User: The target is the magnesium transporter MgtE intracellular domain-containing protein from Pseudomonadota.

Target sequence: MLFRILETHSNDVLLRALRAAVAAHRPAALRSLLHARGERAFARALGELSGRVIADALSMLPAPERAGVLQHLPRAARKRLHEVECADPRHVLHAHRVAMPPRLSASC

Starting minibinder: MTEAERVRLEMFLLLAPAAAEVYVEELQAAGLHEAAREVHRAFERTLGRLRRDPSDVSPAHLEGVSRRLMRRVRRIIERGIRRAA

Computed backbone of the complex, before any changes:
């Protein structure tokens, strides 16, 4: 049990570690947290953070891991993420205007 | 030192301060302010030692460090509770 320290108050510790790793831009640490805790616990803790932090964290993950985390992200957290992505000046086009299936697109 | 060992040390240096914050905040909320200061110091001493001497970063070493730190923290909390009773 290398990281027995996580066994006490594990969700709060994970949440704080996630925030710190994102703020410091440490993708290897972020992926290590994901692998140590699994997608469900990681996504739940990440979902307690702001939409900006969620977006930044997802941008640091390789596509397969990002998809897995998104699959478990709580609905309220998905809404915050969506709002940030819609407000991002780098968002080139609304999703439904870029050859996307109508059922998968959402207006910003 | 291997890449895996470096990653494990980095993880410990990320997780330990996060855990310290949780313990200190909970002790402060319970009014156990001296215990909170003692726990903070215990974490800071451990982190300071690891930062000064990273040459022994084996998984067994880090597990031993973590185990001893948590045992110390538990004793601090128990003493703080007894003194408040």
């Amino acid at each position: 049990m290398l990281f027995r320290i996580l066994e006490t108050h594990s969700n709060d510790v994970l949440l704080r570690a996630l925030r710190a790793a994102v703020a410091a831009h440490r993708p290897a640490a972020l992926r290590s947290l994901l692998h140590a805790r699994g997608e469900r616990a990681f996504a739940r803790a990440l979902g307690e953070l702001s939409g900006r932090v969620i977006a930044d964290a997802l941008s640091m993950l390789p596509a397969p891991e990002r998809a897995g985390v998104l699959q478990h992200l709580p609905r309220a957290a998905r809404k915050r993420l969506h709002e940030v992505e819609c407000a991002d000046p780098r968002h080139v086009l609304h999703a439904h205007r870029v050859a996307m299936p109508p059922r998968l697109s959402a207006s910003c | 030192m291997t890449e895996a060992e470096r990653v494990r040390l980095e993880m410990f240096l990320l997780l330990a301060p996060a855990a310290a914050e949780v313990y200190v905040e909970e002790l402060q909320a319970a009014g156990l302010h001296e215990a909170a200061r003692e726990v903070h110091r215990a974490f800071e001493r451990t982190l300071g030692r690891l930062r000064r001497d990273p040459s022994d970063v084996s998984p067994a070493h880090l597990e031993g460090v973590s185990r001893r730190l948590m045992r110390r923290v538990r004793r601090i909390i128990e003493r703080g509770i007894r003194r408040a009773a």

Expert: Every structure and every effect on binding discussed here is a computed prediction rather than a measurement.

User: Is binding lower or higher after L14I in the binder?

Expert: Higher, by prediction. On helix 1, L14 rests against target A17, A20, A21 and L33. Isoleucine keeps A17 and A21 and trades the others for target R26. Its earlier branching may suit this largely nonpolar patch. This candidate becomes the running best.

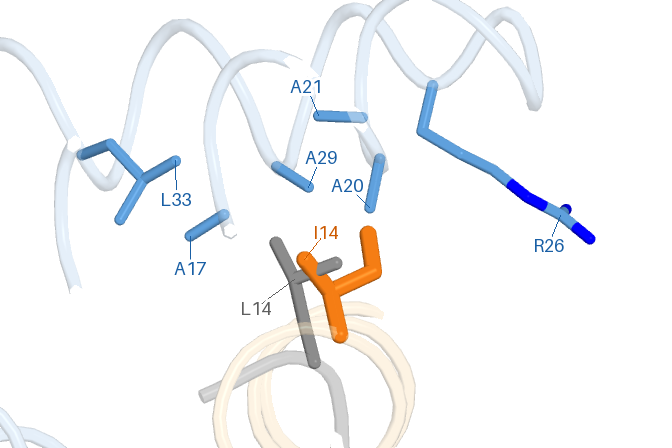
L14I beside target A17, A21, R26 and L33, with the old side chain gray, the new one orange and target residues blue. Dashes in these pictures mark polar contacts in a single prediction; only those that persist from model to model count as bonds in the text.

User: Does adding Y23I reduce affinity?

Expert: No, it raises predicted affinity, and the mutation stays. Y23, on helix 1, has no stable target contact, while isoleucine grazes target I5. Binder L15 also loses target L33, so the contacts don't readily explain the gain.

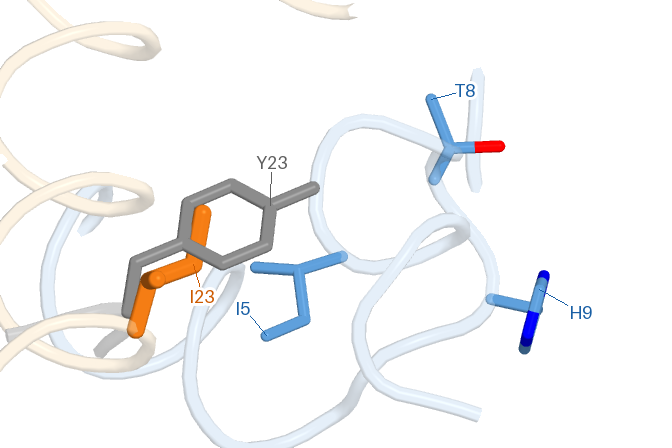
Y23I near target I5, T8 and H9.

User: True or false: I23P makes a weaker binder.

Expert: True, it is predicted to be far weaker. The light touch on target I5 disappears, binder V7 loses target A28, and binder V22 loses target V13. Proline lacks a backbone hydrogen-bond donor and probably distorts helix 1. I23 stays.

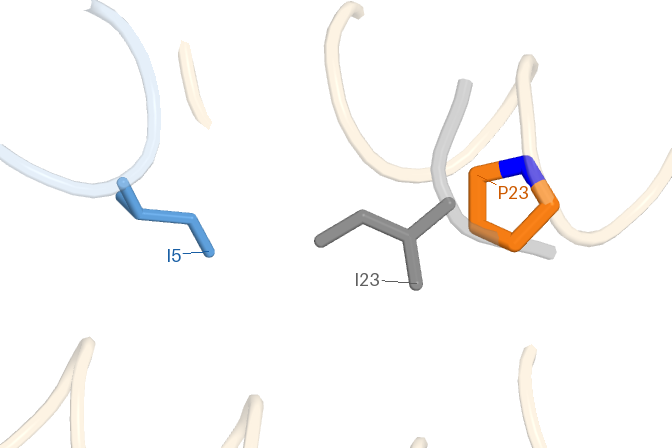
I23P near target I5.

User: Is L15F a gain-of-affinity mutation?

Expert: No, computed affinity falls sharply. L15, on helix 1, only brushes target L6, V13, A17 and L33. Phenylalanine presses against V13, A17 and L33, and binder I23 gains target L6. Despite the closer contact, the rigid ring may fit poorly between the helices. L15 stays.

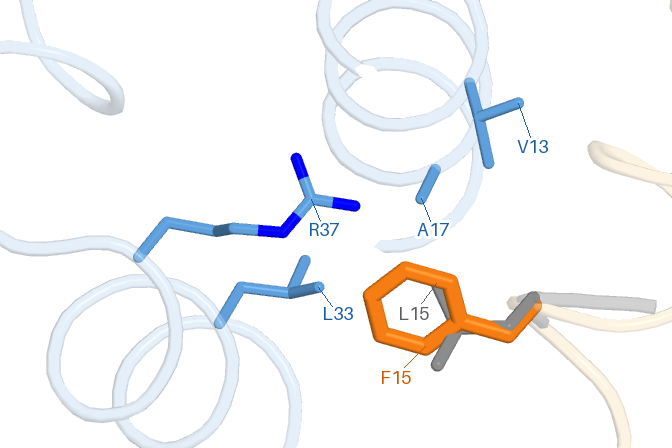
L15F among target V13, A17, L33 and R37.

User: Does A18Y improve recognition of the target?

Expert: No, predicted recognition is much worse. A18, on helix 1, sits against target R16 and A17. With tyrosine, the binder cannot be placed reliably, perhaps because the ring has no room. The running best is unchanged.

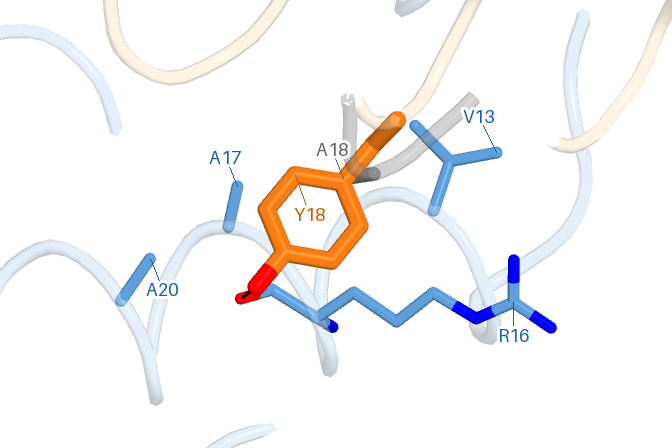
A18Y with target V13, R16, A17 and A20.

User: Is the E21Q candidate a stronger binder?

Expert: No, it is expected to be far weaker. E21, on helix 1, forms a salt bridge with target R16. Glutamine still lies against that arginine and hydrogen-bonds to it, which suggests the negative charge is what matters. E21 stays.

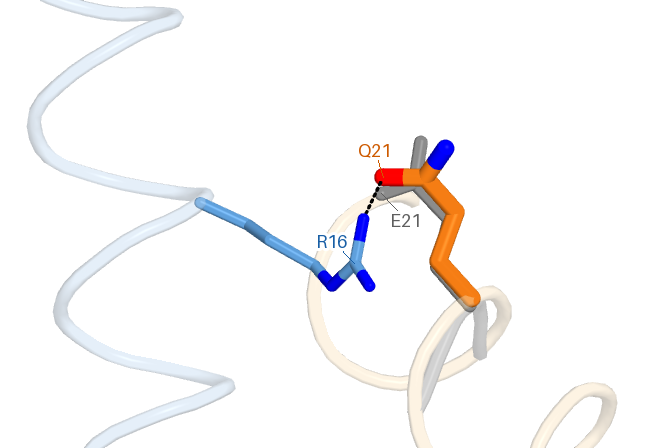
E21Q beside target R16.

User: Is binding lower or higher after R74N?

Expert: Much lower, as modelled. R74, on helix 3, leans on target F3, whereas asparagine makes no lasting target contact. Losing arginine's reach or charge could be responsible. The mutation is dropped.

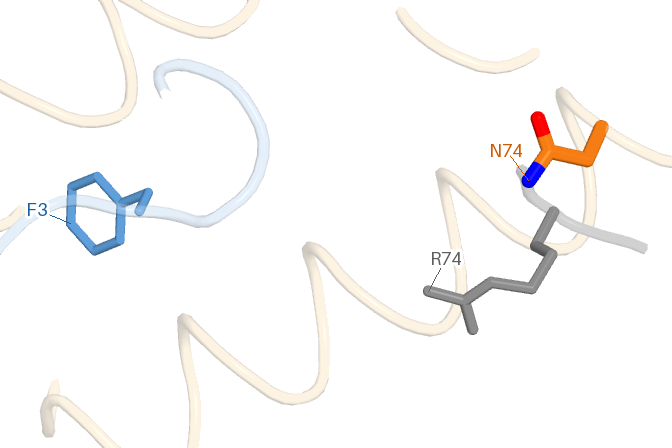
R74N near target F3.

User: Does A19G reduce affinity?

Expert: Yes, predicted affinity drops steeply. Either residue at this helix 1 position only skims target I5 and V13, but with glycine, binder V7 loses target A28. Glycine's flexibility may loosen the helix. A19 stays.

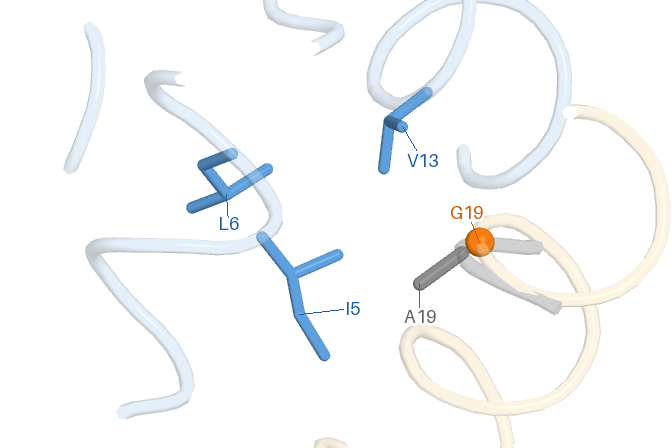
A19G near target I5, L6 and V13.

User: True or false: R74F weakens binding.

Expert: True, computed binding is far weaker. Where arginine meets target F3, phenylalanine leaves the binder's placement uncertain. An aromatic ring apparently cannot stand in for the flexible, charged side chain, so R74 stays.

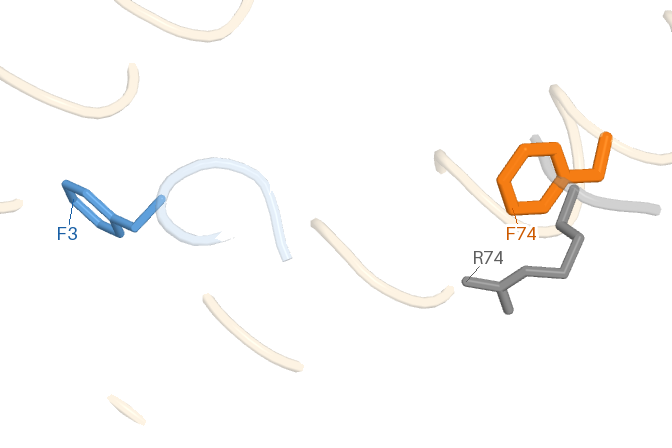
R74F near target F3.

User: Is A18G a gain-of-affinity mutation?

Expert: No, it greatly reduces predicted affinity, and no dependable bound arrangement emerges. Glycine removes the methyl group that meets target R16 and A17 and may also destabilize the helix. Alanine is kept.

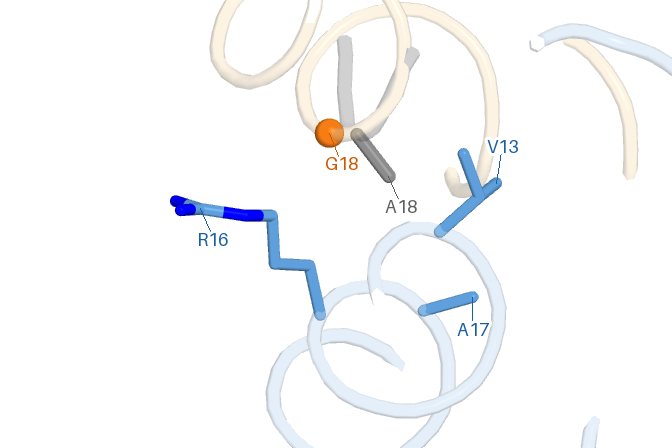
A18G, laid onto the earlier design's pose, with target V13, R16 and A17.

User: Does M11V confer improved recognition?

Expert: Yes, modelled recognition improves. M11, on helix 1, contacts target A29, S32 and L33, and valine keeps only A29. However, binder L15 now settles against target L33, and binder A19 against target V13, so the shorter side chain may let the helix seat better. This is the new running best.

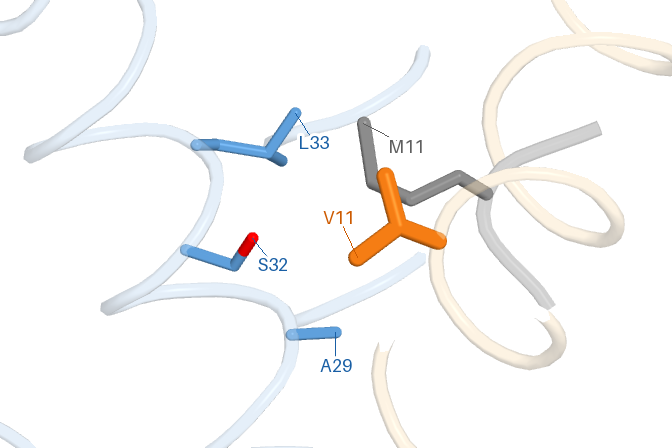
M11V beside target A29, S32 and L33.

User: Is the R74E candidate a stronger binder?

Expert: No, it is predicted to be much weaker, and the binder shifts on the target. In the running best, R74 no longer has a consistent target contact, and glutamate makes none either, so direct contacts don't explain the loss. Asparagine, phenylalanine and glutamate all remove a positive charge, which might support the binder's fold or orientation. R74 stays.

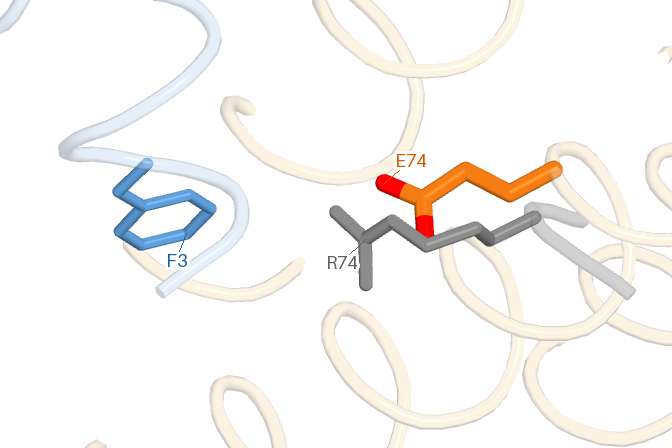
R74E with target F3.

User: Is binding lower or higher after E21H?

Expert: Lower, by prediction. Histidine still touches target R16 but forms no salt bridge, the binder moves, and binder V22 loses its own contact with R16. As with glutamine, the missing negative charge is the likely cause. E21 is retained.

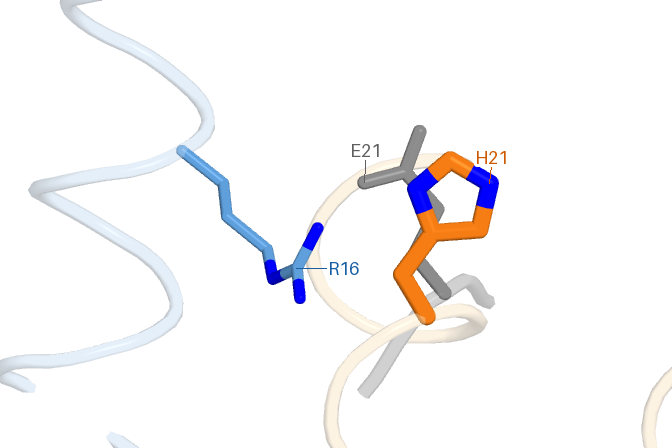
E21H beside target R16.

User: Does A18W reduce affinity?

Expert: Yes, computed affinity falls a long way. Alanine's fit against target R16 and A17 gives way to a complex that cannot be modelled with confidence. Taken with tyrosine and glycine, this suggests a tight spot suited to a small, helix-favoring residue. A18 stays.

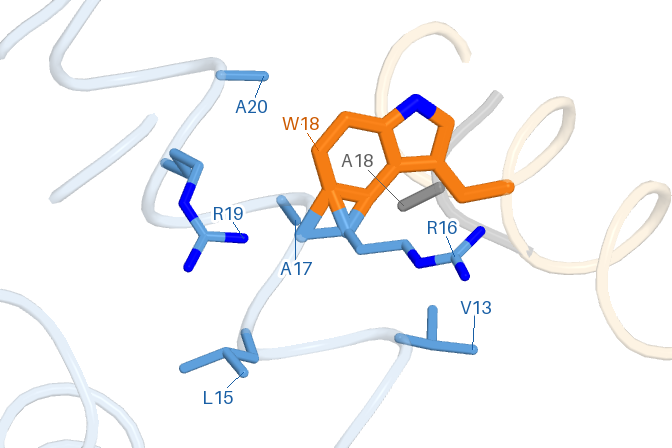
A18W among target V13, R16, A17 and A20.

User: True or false: V22K makes a weaker binder.

Expert: True, it is expected to be far weaker. V22, on helix 1, nestles among target H9, D12, V13 and R16, and lysine keeps only D12 and R16. The binder repositions, bringing its F12 and L62 onto target F3 and its M70 onto target I5. A long, charged side chain probably fills valine's niche poorly, even with an aspartate nearby. V22 stays.

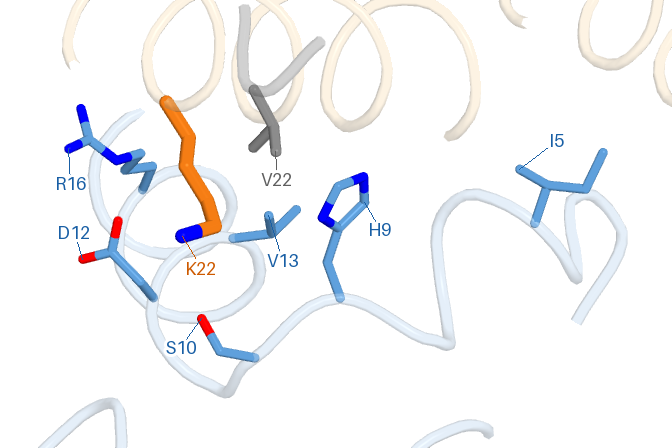
V22K among target H9, D12, V13 and R16.

User: Is A30R a gain-of-affinity mutation?

Expert: Yes, predicted affinity improves. A30, on helix 1, has no persistent target contact, while arginine reaches target M1. Binder I23 and V73 gain target L2, and binder I77 gains M1, although binder A19 loses target V13. The long side chain may help gather the target's N-terminus against helices 1 and 3. This candidate becomes the running best.

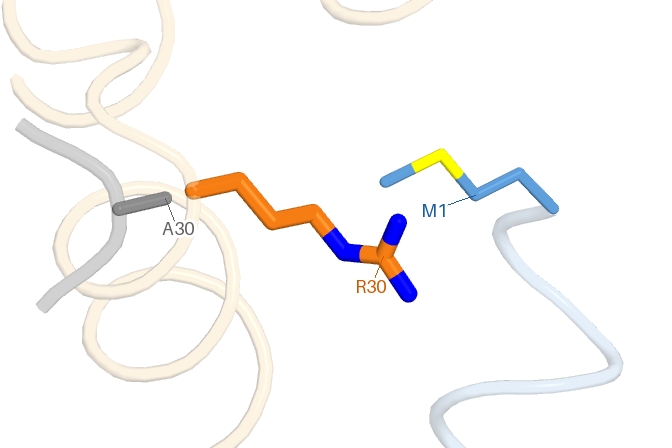
A30R beside target M1.

User: Which design is best overall?

Expert: The one carrying L14I+Y23I+M11V+A30R. It is predicted to bind far better than the start, with a confidently modelled interface.

Its sequence: MTEAERVRLEVFLILAPAAAEVIVEELQARGLHEAAREVHRAFERTLGRLRRDPSDVSPAHLEGVSRRLMRRVRRIIERGIRRAA

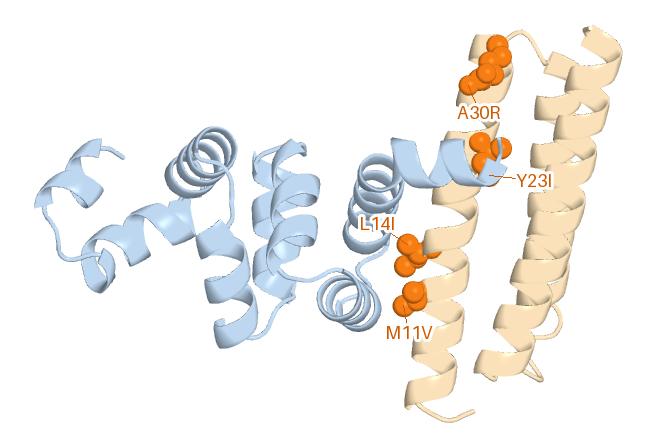
The whole final complex, with the target pale blue, the binder pale orange and the side chains changed by L14I+Y23I+M11V+A30R as orange spheres.

User: What does this target want from a binder?

Expert: The predictions favor a helix 1 face of compact, nonpolar side chains. Binder V7 and V11 meet target A28 and A29, binder I14 meets target A17 and A21, and binder L15 meets target L33. At the center, binder A18 and V22 fit closely around target V13 and R16.

They also favor acidic residues opposite the target's arginines: binder E21 and E25 pair with R16, and binder E10 with R26, though only E21 is tested by mutation. The target's N-terminal M1 and L2 are covered by binder I23 and the long R30, along with nonpolar M70, V73, I77 and I81 from helix 3.

On the binder, the predictions argue against aromatic bulk at 15 or 18, glycine at 18 or 19, proline at 23, lysine at 22 and losing the negative charge at 21. They also favor keeping arginine at 74, even where it has no direct hold on the target.